An exposed phenylalanine marks the site considered here on Ribonuclease VapC from Pseudomonadota, with a hydrophobic patch and a pair of arginines nearby. Everything said here about binding, structures and outcomes alike, is computed rather than measured.

Target: MKYLLDTNAISHALKFPAGPVGRRLFEEDADALCTSIVVVAELRFGYMRRGSERLKRDVETLVGSLDILPWESPAEWKYAELRLALERAGTPIGQMDMLIAAHALALDAVVVTANEREFAQVPGLKVENWERD

Starting 73-residue minibinder: SPSVLAPIYLLAILDILKENGLIKGDNITNEIIKEYADDLLRIAQKEKDATDDEDAKALYEMIKYMVKEIRAQ

Predicted complex (target, then binder):
């Protein structure tokens, strides 16, 4: 089972290293954990905007321990398919969420996110929220 | 396999050592942790007892666990 960590899951683990997301990360085999280059881009923007050297240190330390996967084929096929399905269903989600969902579908990975309602609208996507006990 | 969170707990240990004046550098090694293990265990327990924040309590417990594991090596 491969788990792709969303931006808010990583942020929660950084803010609460011994909280429910942190405990689950501690229990999981590192080989089962990954994140998207898209997620890393969002995290880097976040600490650059805030100007926090401590947040930069913590973000880079945690993502440096994860397998950071490139956004590549077949993610572009998955993106086009899921975007069309969401438009036809009238259930739009965020642009970055679509990129992350497409990445997870291409990898056959479970998205780990607190934003489960948005991701659950993507057909065929496996979603877990580790903030819930 | 080692936890992806181990480096975060090591940074928390580094912060404790620096905030308590036990070291001055930013480099942390198992040898440094072993050297200050009794101090780290005492400080982490004191900080855990001093807070009502359950997340902080859990962090201090993980720090104590890490220190004990490293000392046992």
């Amino acid at each position: 089972m491969k788990y792709l960590l969303d931006t808010n899951a990583i942020s929660h683990a950084l803010k609460f290293p011994a909280g429910p997301v942190g405990r689950r990360l501690f229990e999981e085999d590192a080989d089962a954990l990954c994140t998207s280059i898209v997620v890393v881009a969002e995290l880097r923007f976040g600490y650059m905007r805030r100007g926090s050297e401590r947040l930069k240190r913590d973000v880079e330390t945690l993502v440096g321990s994860l397998d950071i996967l490139p956004w590549e084929s077949p993610a572009e096929w998955k993106y086009a398919e899921l975007r069309l399905a969401l438009e036809r269903a009238g259930t739009p989600i965020g642009q970055m969420d679509m990129l992350i969902a497409a990445h997870a579908l291409a990898l056959d990975a479970v998205v780990v996110t607190a934003n489960e309602r948005e991701f659950a609208q993507v057909p065929g996507l496996k979603v877990e929220n580790w903030e819930r006990d | 396999s080692p936890s992806v969170l181990a480096p975060i707990y090591l940074l928390a240990i580094l912060d404790i050592l620096k905030e308590n004046g036990l070291i001055k550098g930013d480099n942390i090694t198992n040898e440094i942790i072993k050297e200050y293990a009794d101090d780290l265990l005492r400080i982490a327990q004191k900080e855990k007892d001093a807070t009502d924040d359950e997340d902080a309590k859990a962090l201090y417990e993980m720090i104590k666990y890490m220190v004990k594991e490293i000392r046992a090596q």

The binder meets the target with its opening loop and helices 1 and 3. Each trial changes the reference, the best design so far, and is compared with it.

## Trial 1

Q: What do V4I in the opening loop, P7A in helix 1 and D55A in helix 3 do?

A: The variant ranks worse. Binder Val4 nestles among target Leu25, Leu33 and Leu66, while binder Pro7 grazes target Thr61 and binder Asp55 meets target Phe16. The variant has no reliable placement, so the cause stays open.

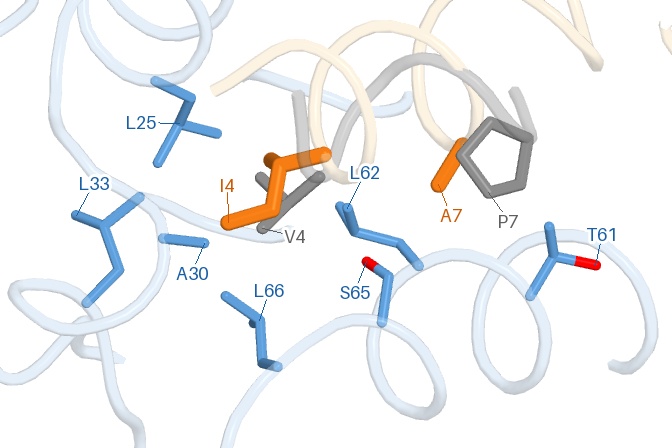
V4I and P7A near target Leu25, Leu33, Thr61 and Ser65, with old side chains gray, new ones orange and target residues blue. Only one of the repeated predictions is pictured each time, with dashes for its possible hydrogen bonds; a bond that most other predictions lack is treated as absent in the text.

## Trial 2

Q: How does P2E in the loop fare with D55L and Y65G in helix 3?

A: Predicted affinity decreases, and the binder's position becomes uncertain. Its Pro2 only brushes the target, but its Asp55 and Tyr65 lie against target Phe16 and Phe26, respectively. Glycine removes a ring and may loosen the helix, though its effect is not isolated.

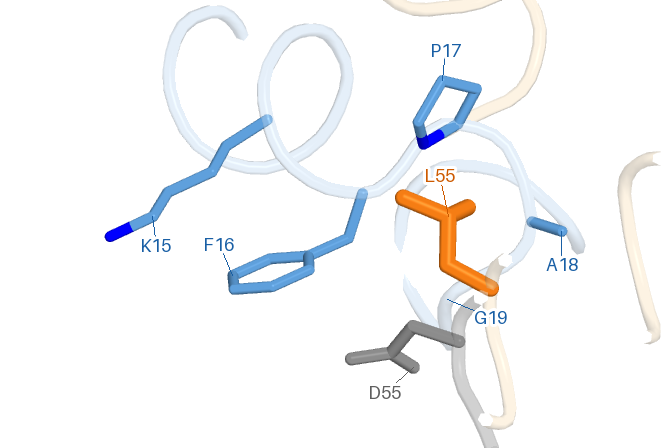
D55L, overlaid on the reference pose, near target Phe16 and Pro17.

## Trial 3

Q: What about P7H and Y9D in helix 1, plus A58M in helix 3?

A: The calculation disfavors them and finds no dependable pose. Binder Pro7 and Ala58 are peripheral, whereas Tyr9 rests on target Pro17 and Phe26 and hydrogen-bonds to the Pro17 backbone. Aspartate probably suits that nonpolar surface poorly.

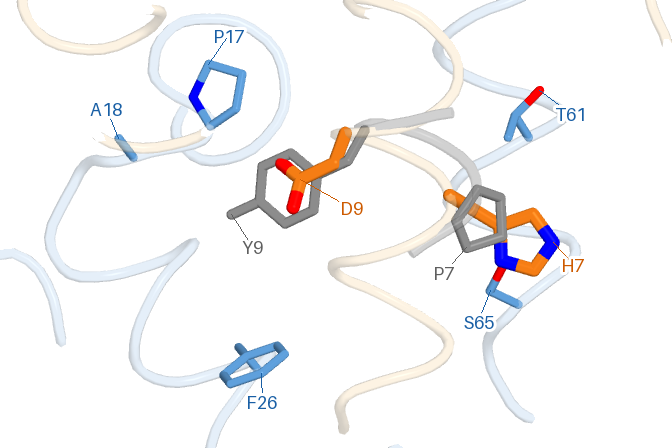
Y9D and P7H near target Pro17, Phe26 and Thr61.

## Trial 4

Q: What follows from S1T in the loop, R42E in helix 2 and D55H in helix 3?

A: Predicted affinity increases greatly, and all three changes enter the reference. Binder position 1 loses its hydrogen bond to target Asp29, position 42 has no lasting contact either way, and binder Ser3 gains a hydrogen bond to the target's Phe26 backbone. Binder His55 meets target Phe16 as aspartate did. Its ring may suit an aromatic neighbor better, but no single change can take the credit.

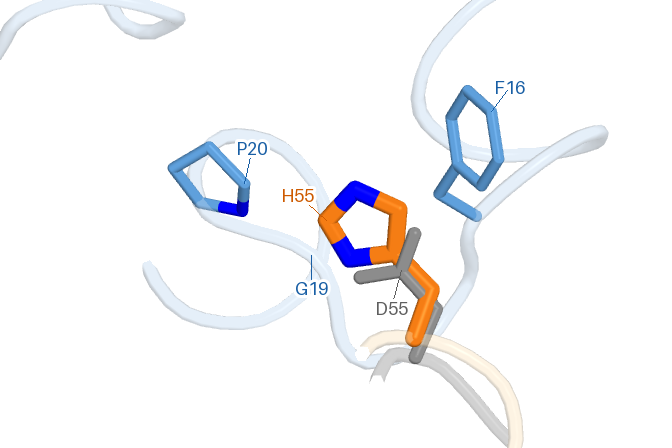
D55H near target Phe16, Gly19 and Pro20.

## Trial 5

Q: What does L11A do in helix 1?

A: It is predicted to destabilize the complex strongly. Binder Leu11 lies along target Arg57 and Thr61. Alanine is probably too short to cover them, and no trustworthy pose remains.

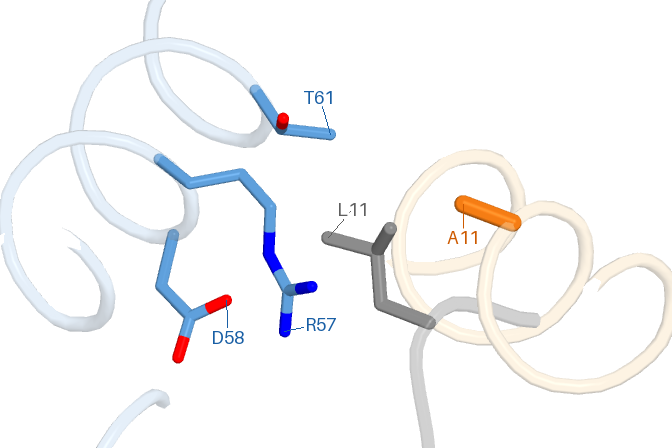
L11A near target Arg57, Asp58 and Thr61.

## Trial 6

Q: And if L11A comes with V4L in the loop and I8V in helix 1?

A: This ranks far worse, with no clear binding geometry. Binder Val4 fills the leucine patch, and binder Ile8 touches target Leu14, Pro17 and Leu62. Since L11A alone is heavily disfavored, the other changes cannot be judged.

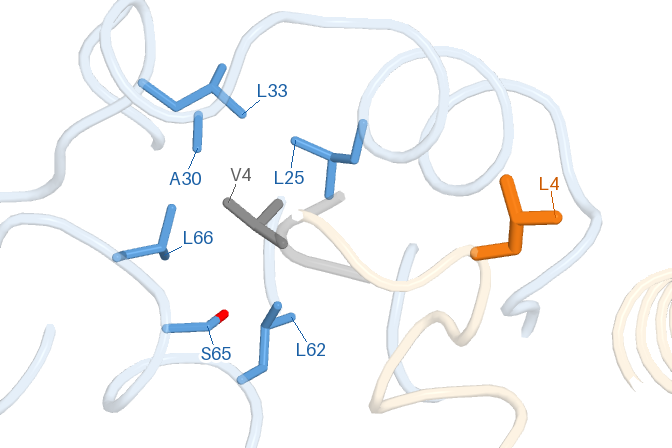
V4L, overlaid on the reference pose, near target Leu25, Leu33 and Leu66.

## Trial 7

Q: How does Y9A in helix 1 fare alone?

A: Predicted affinity decreases sharply, and the binder cannot be placed reliably. Alanine has neither the ring to cover target Pro17 and Phe26 nor the hydroxyl for a hydrogen bond. Either loss could matter.

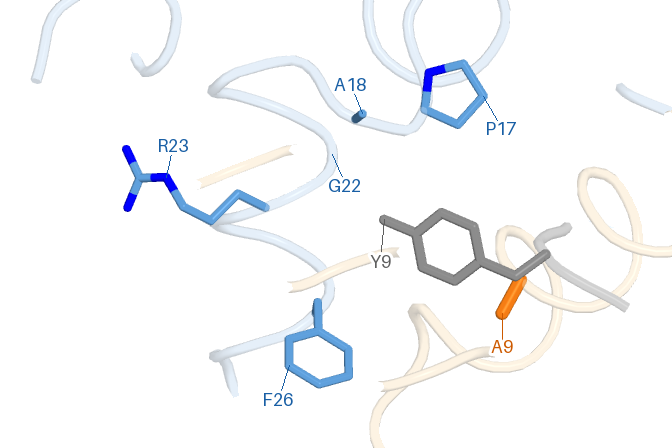
Y9A near target Pro17 and Phe26.

## Trial 8

Q: What happens with L5K, Y9V and D15N, all in helix 1?

A: The set is strongly disfavored by the calculation, and the binder shifts. Its Leu5 contacts target Gly22, Leu25, Phe26 and Leu62, but lysine keeps only Phe26, adding a hydrogen bond to its backbone. Binder Val9 also keeps Phe26 but loses target Pro17. Binder Asn15 trades salt bridges with target Arg54 and Arg57 for contact with Pro17 and a hydrogen bond to the target's Lys15 backbone. Lost hydrophobic cover and charge pairing may both contribute.

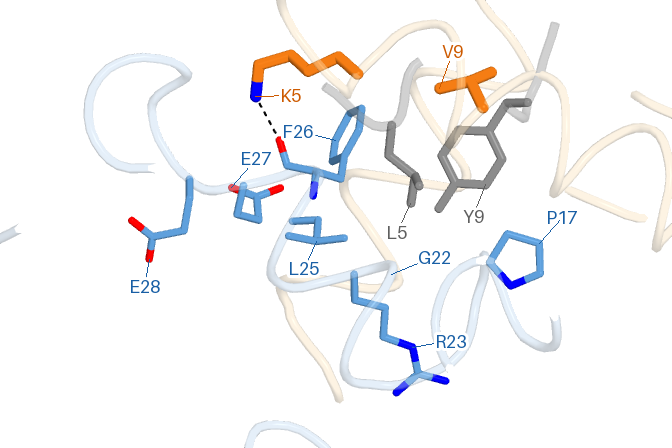
L5K and Y9V near target Pro17, Leu25 and Phe26.

## Trial 9

Q: Where do S3E in the loop, P7V in helix 1 and M62V in helix 3 lead?

A: They rank far worse and leave the pose unresolved. Binder Pro7 and Met62 contribute little contact in the reference, while Ser3 touches target Phe26 and bonds to its backbone. Glutamate cannot donate that hydrogen bond, which is one possible cause.

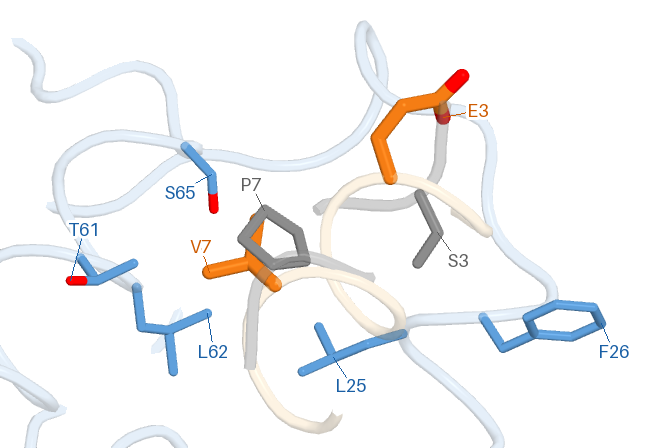
P7V and S3E near target Phe26, Thr61 and Ser65.

## Trial 10

Q: What of S3A in the loop, with A6M and Y9V in helix 1?

A: Predicted affinity decreases steeply, and no convincing pose emerges. Binder Ala6 has no regular target partner, but Ser3 and Tyr9 both hydrogen-bond to the target backbone, which their replacement side chains cannot do.

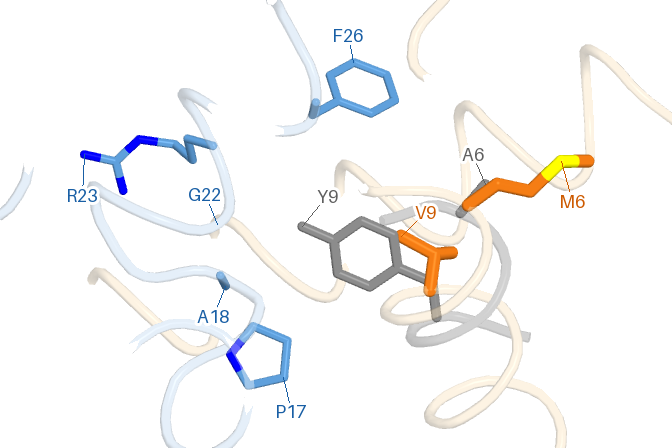
Y9V and A6M near target Pro17, Gly22 and Phe26.

## Trial 11

Q: What does L5M do in helix 1?

A: It is predicted to stabilize the complex greatly and joins the reference. Methionine keeps leucine's contacts with target Gly22, Leu25, Phe26 and Leu62 and also reaches Pro17, while binder Val4 gains target Leu62. A longer, flexible nonpolar chain seems to fit this hollow better than branched leucine or charged lysine.

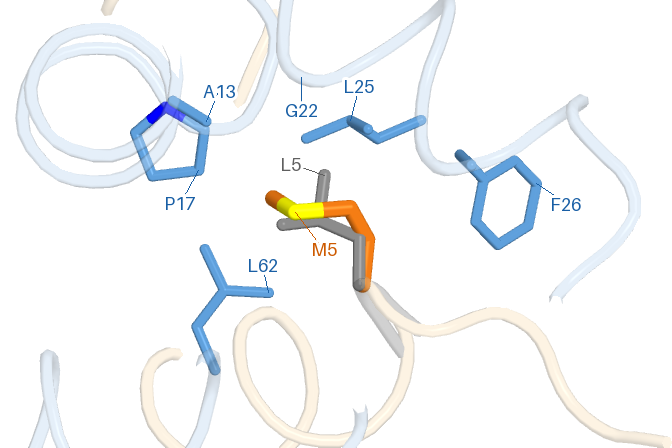
L5M near target Pro17, Gly22, Leu25, Phe26 and Leu62.

## Trial 12

Q: How does V4F in the loop compare?

A: It ranks far worse. Phenylalanine loses target Ala30 but keeps the surrounding leucines and the backbone hydrogen bond to target Ser65. The contacts hardly explain so large a drop, though the ring may crowd the patch.

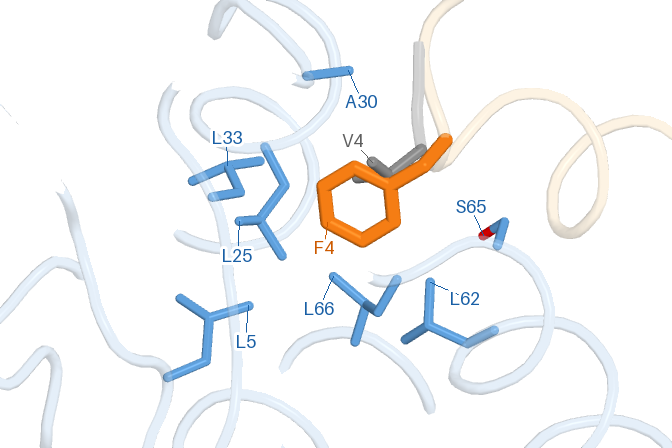
V4F near target Leu25, Ala30, Leu33 and Leu66.

## Trial 13

Q: What comes of T1K in the loop, with M66I and R71Q in helix 3?

A: Predicted affinity is about unchanged, so the reference stays. Where threonine skims target Ala30, lysine rests against it and forms a salt bridge with target Asp31. Binder positions 66 and 71 lack lasting target contacts before and after. A new salt bridge evidently guarantees no gain.

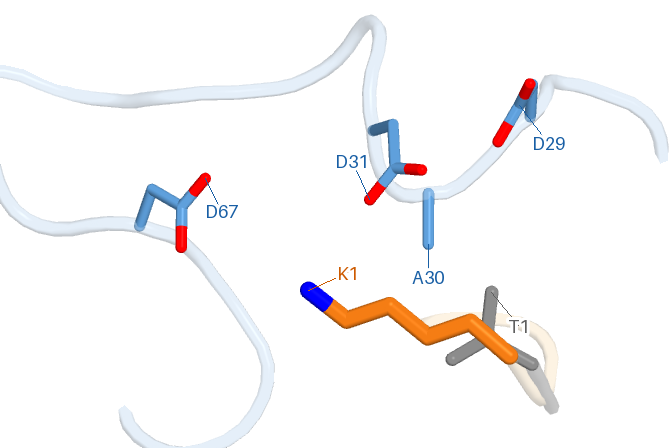
T1K near target Ala30 and Asp31.

## Trial 14

Q: What if V4A in the loop accompanies I8L and Y9D in helix 1?

A: The calculation heavily disfavors this and yields no credible pose. The original side chains cover the target's nonpolar surface from Pro17 to the leucine patch. Shrinking one, reshaping another and charging the third probably spoils that fit.

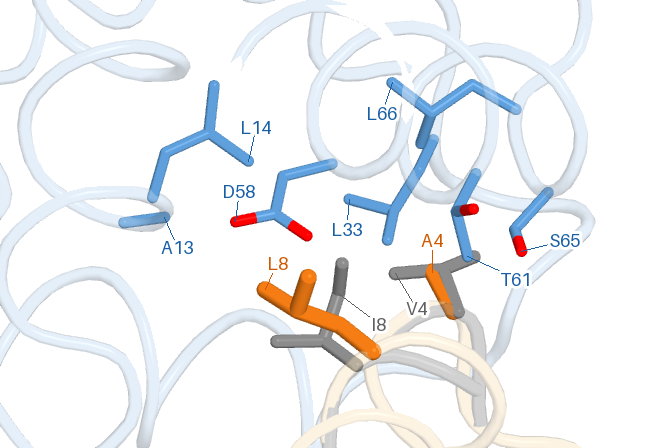
V4A and I8L near target Leu14, Leu33, Thr61 and Leu66.

## Trial 15

Q: How do L11E in helix 1 and A58E and L59S in helix 3 fare?

A: Together they are predicted to destabilize the complex markedly. Binder Glu11 forms a salt bridge with target Arg57 but loses Thr61, and binder Glu58 leaves target Ala18 to pair with Arg23. Binder position 59 stays marginal, and Met5 loses target Gly22. The new charge pairs apparently cannot repay the lost packing.

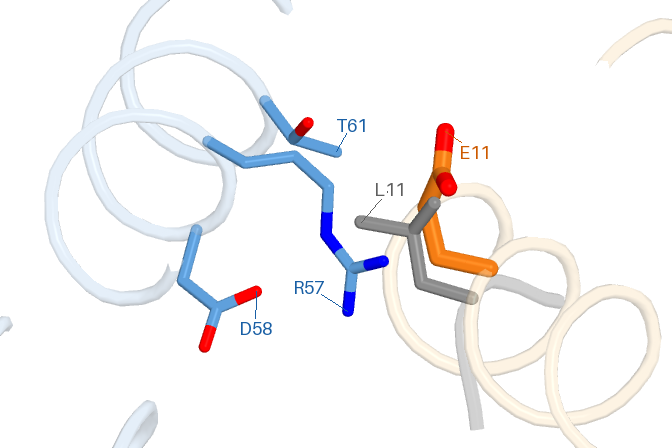
L11E near target Arg57, Asp58 and Thr61.

## Trial 16

Q: What does R71Q in helix 3 do alone?

A: It ranks about the same and is not kept. Neither side chain has a steady partner on the target, which fits the outcome.

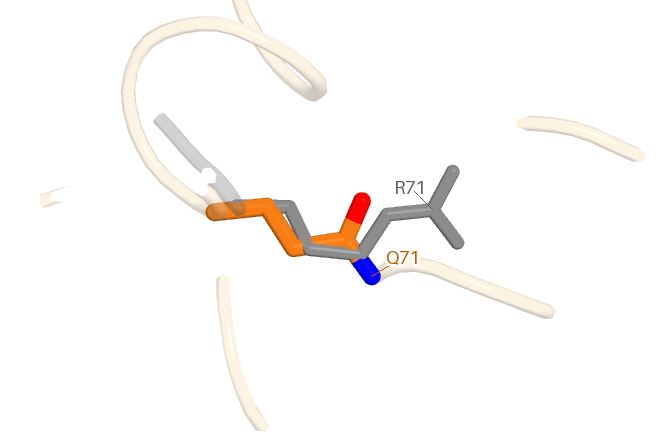
R71Q, with no target residue close enough to draw.

## Trial 17

Q: What about T1K in the loop, I33V in helix 2 and M66I in helix 3?

A: Predicted affinity increases, and all three are kept. Binder Lys1 pairs with target Asp31, and binder Ile66 reaches target Phe26, which Met66 does not steadily touch. Binder position 33 has no lasting target contact either way. Valine there might adjust how the helices sit, but the contacts do not fully explain the difference from trial 13.

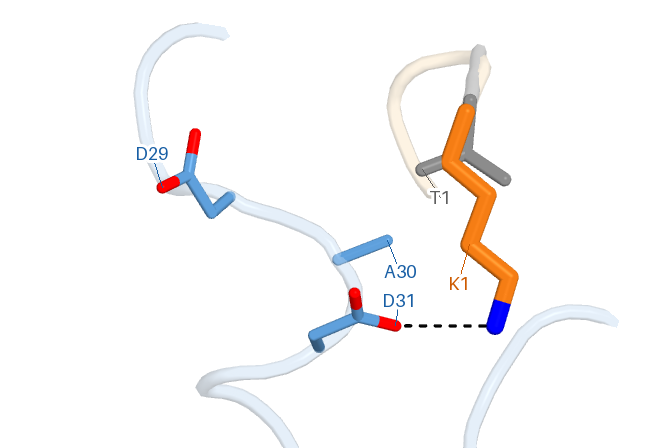
T1K near target Asp29, Ala30 and Asp31.

## What the target wants

The best design carries S1K, L5M, I33V, R42E, D55H and M66I. It ranks far better than the start, and its interface is predicted with confidence.

Final sequence: KPSVMAPIYLLAILDILKENGLIKGDNITNEIVKEYADDLLEIAQKEKDATDDEHAKALYEMIKYIVKEIRAQ

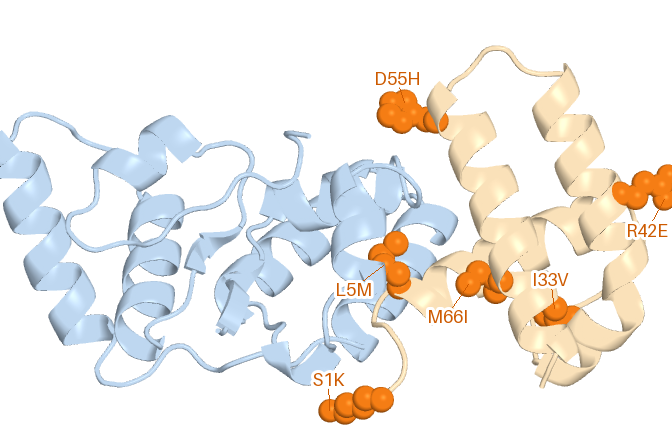
The final complex, with the target pale blue, the binder pale orange and side chains that differ from the start as orange spheres.

The predictions favor a closely fitted nonpolar face on the binder: compact Val4 in the leucine patch, flexible Met5 and aromatic Tyr9 across target Pro17 and Phe26, and Leu11 over target Arg57 and Thr61. Single changes support each of these choices.

The remaining contacts are not tested individually. Binder Ile8 adds to the nonpolar face, His55 meets target Phe16, and binder Met62, Tyr65 and Ile66 gather around target Phe26. At the rim, binder Ser3 donates a hydrogen bond to the target backbone, acidic Asp15 pairs with target Arg54 and Arg57, and the binder's basic Lys1 pairs with target Asp31.

The predictions argue against a bulky ring at binder position 4 and against trimming positions 9 or 11 to alanine. Less directly, they also discourage charges at positions 5, 9 and 11, even where a salt bridge could form.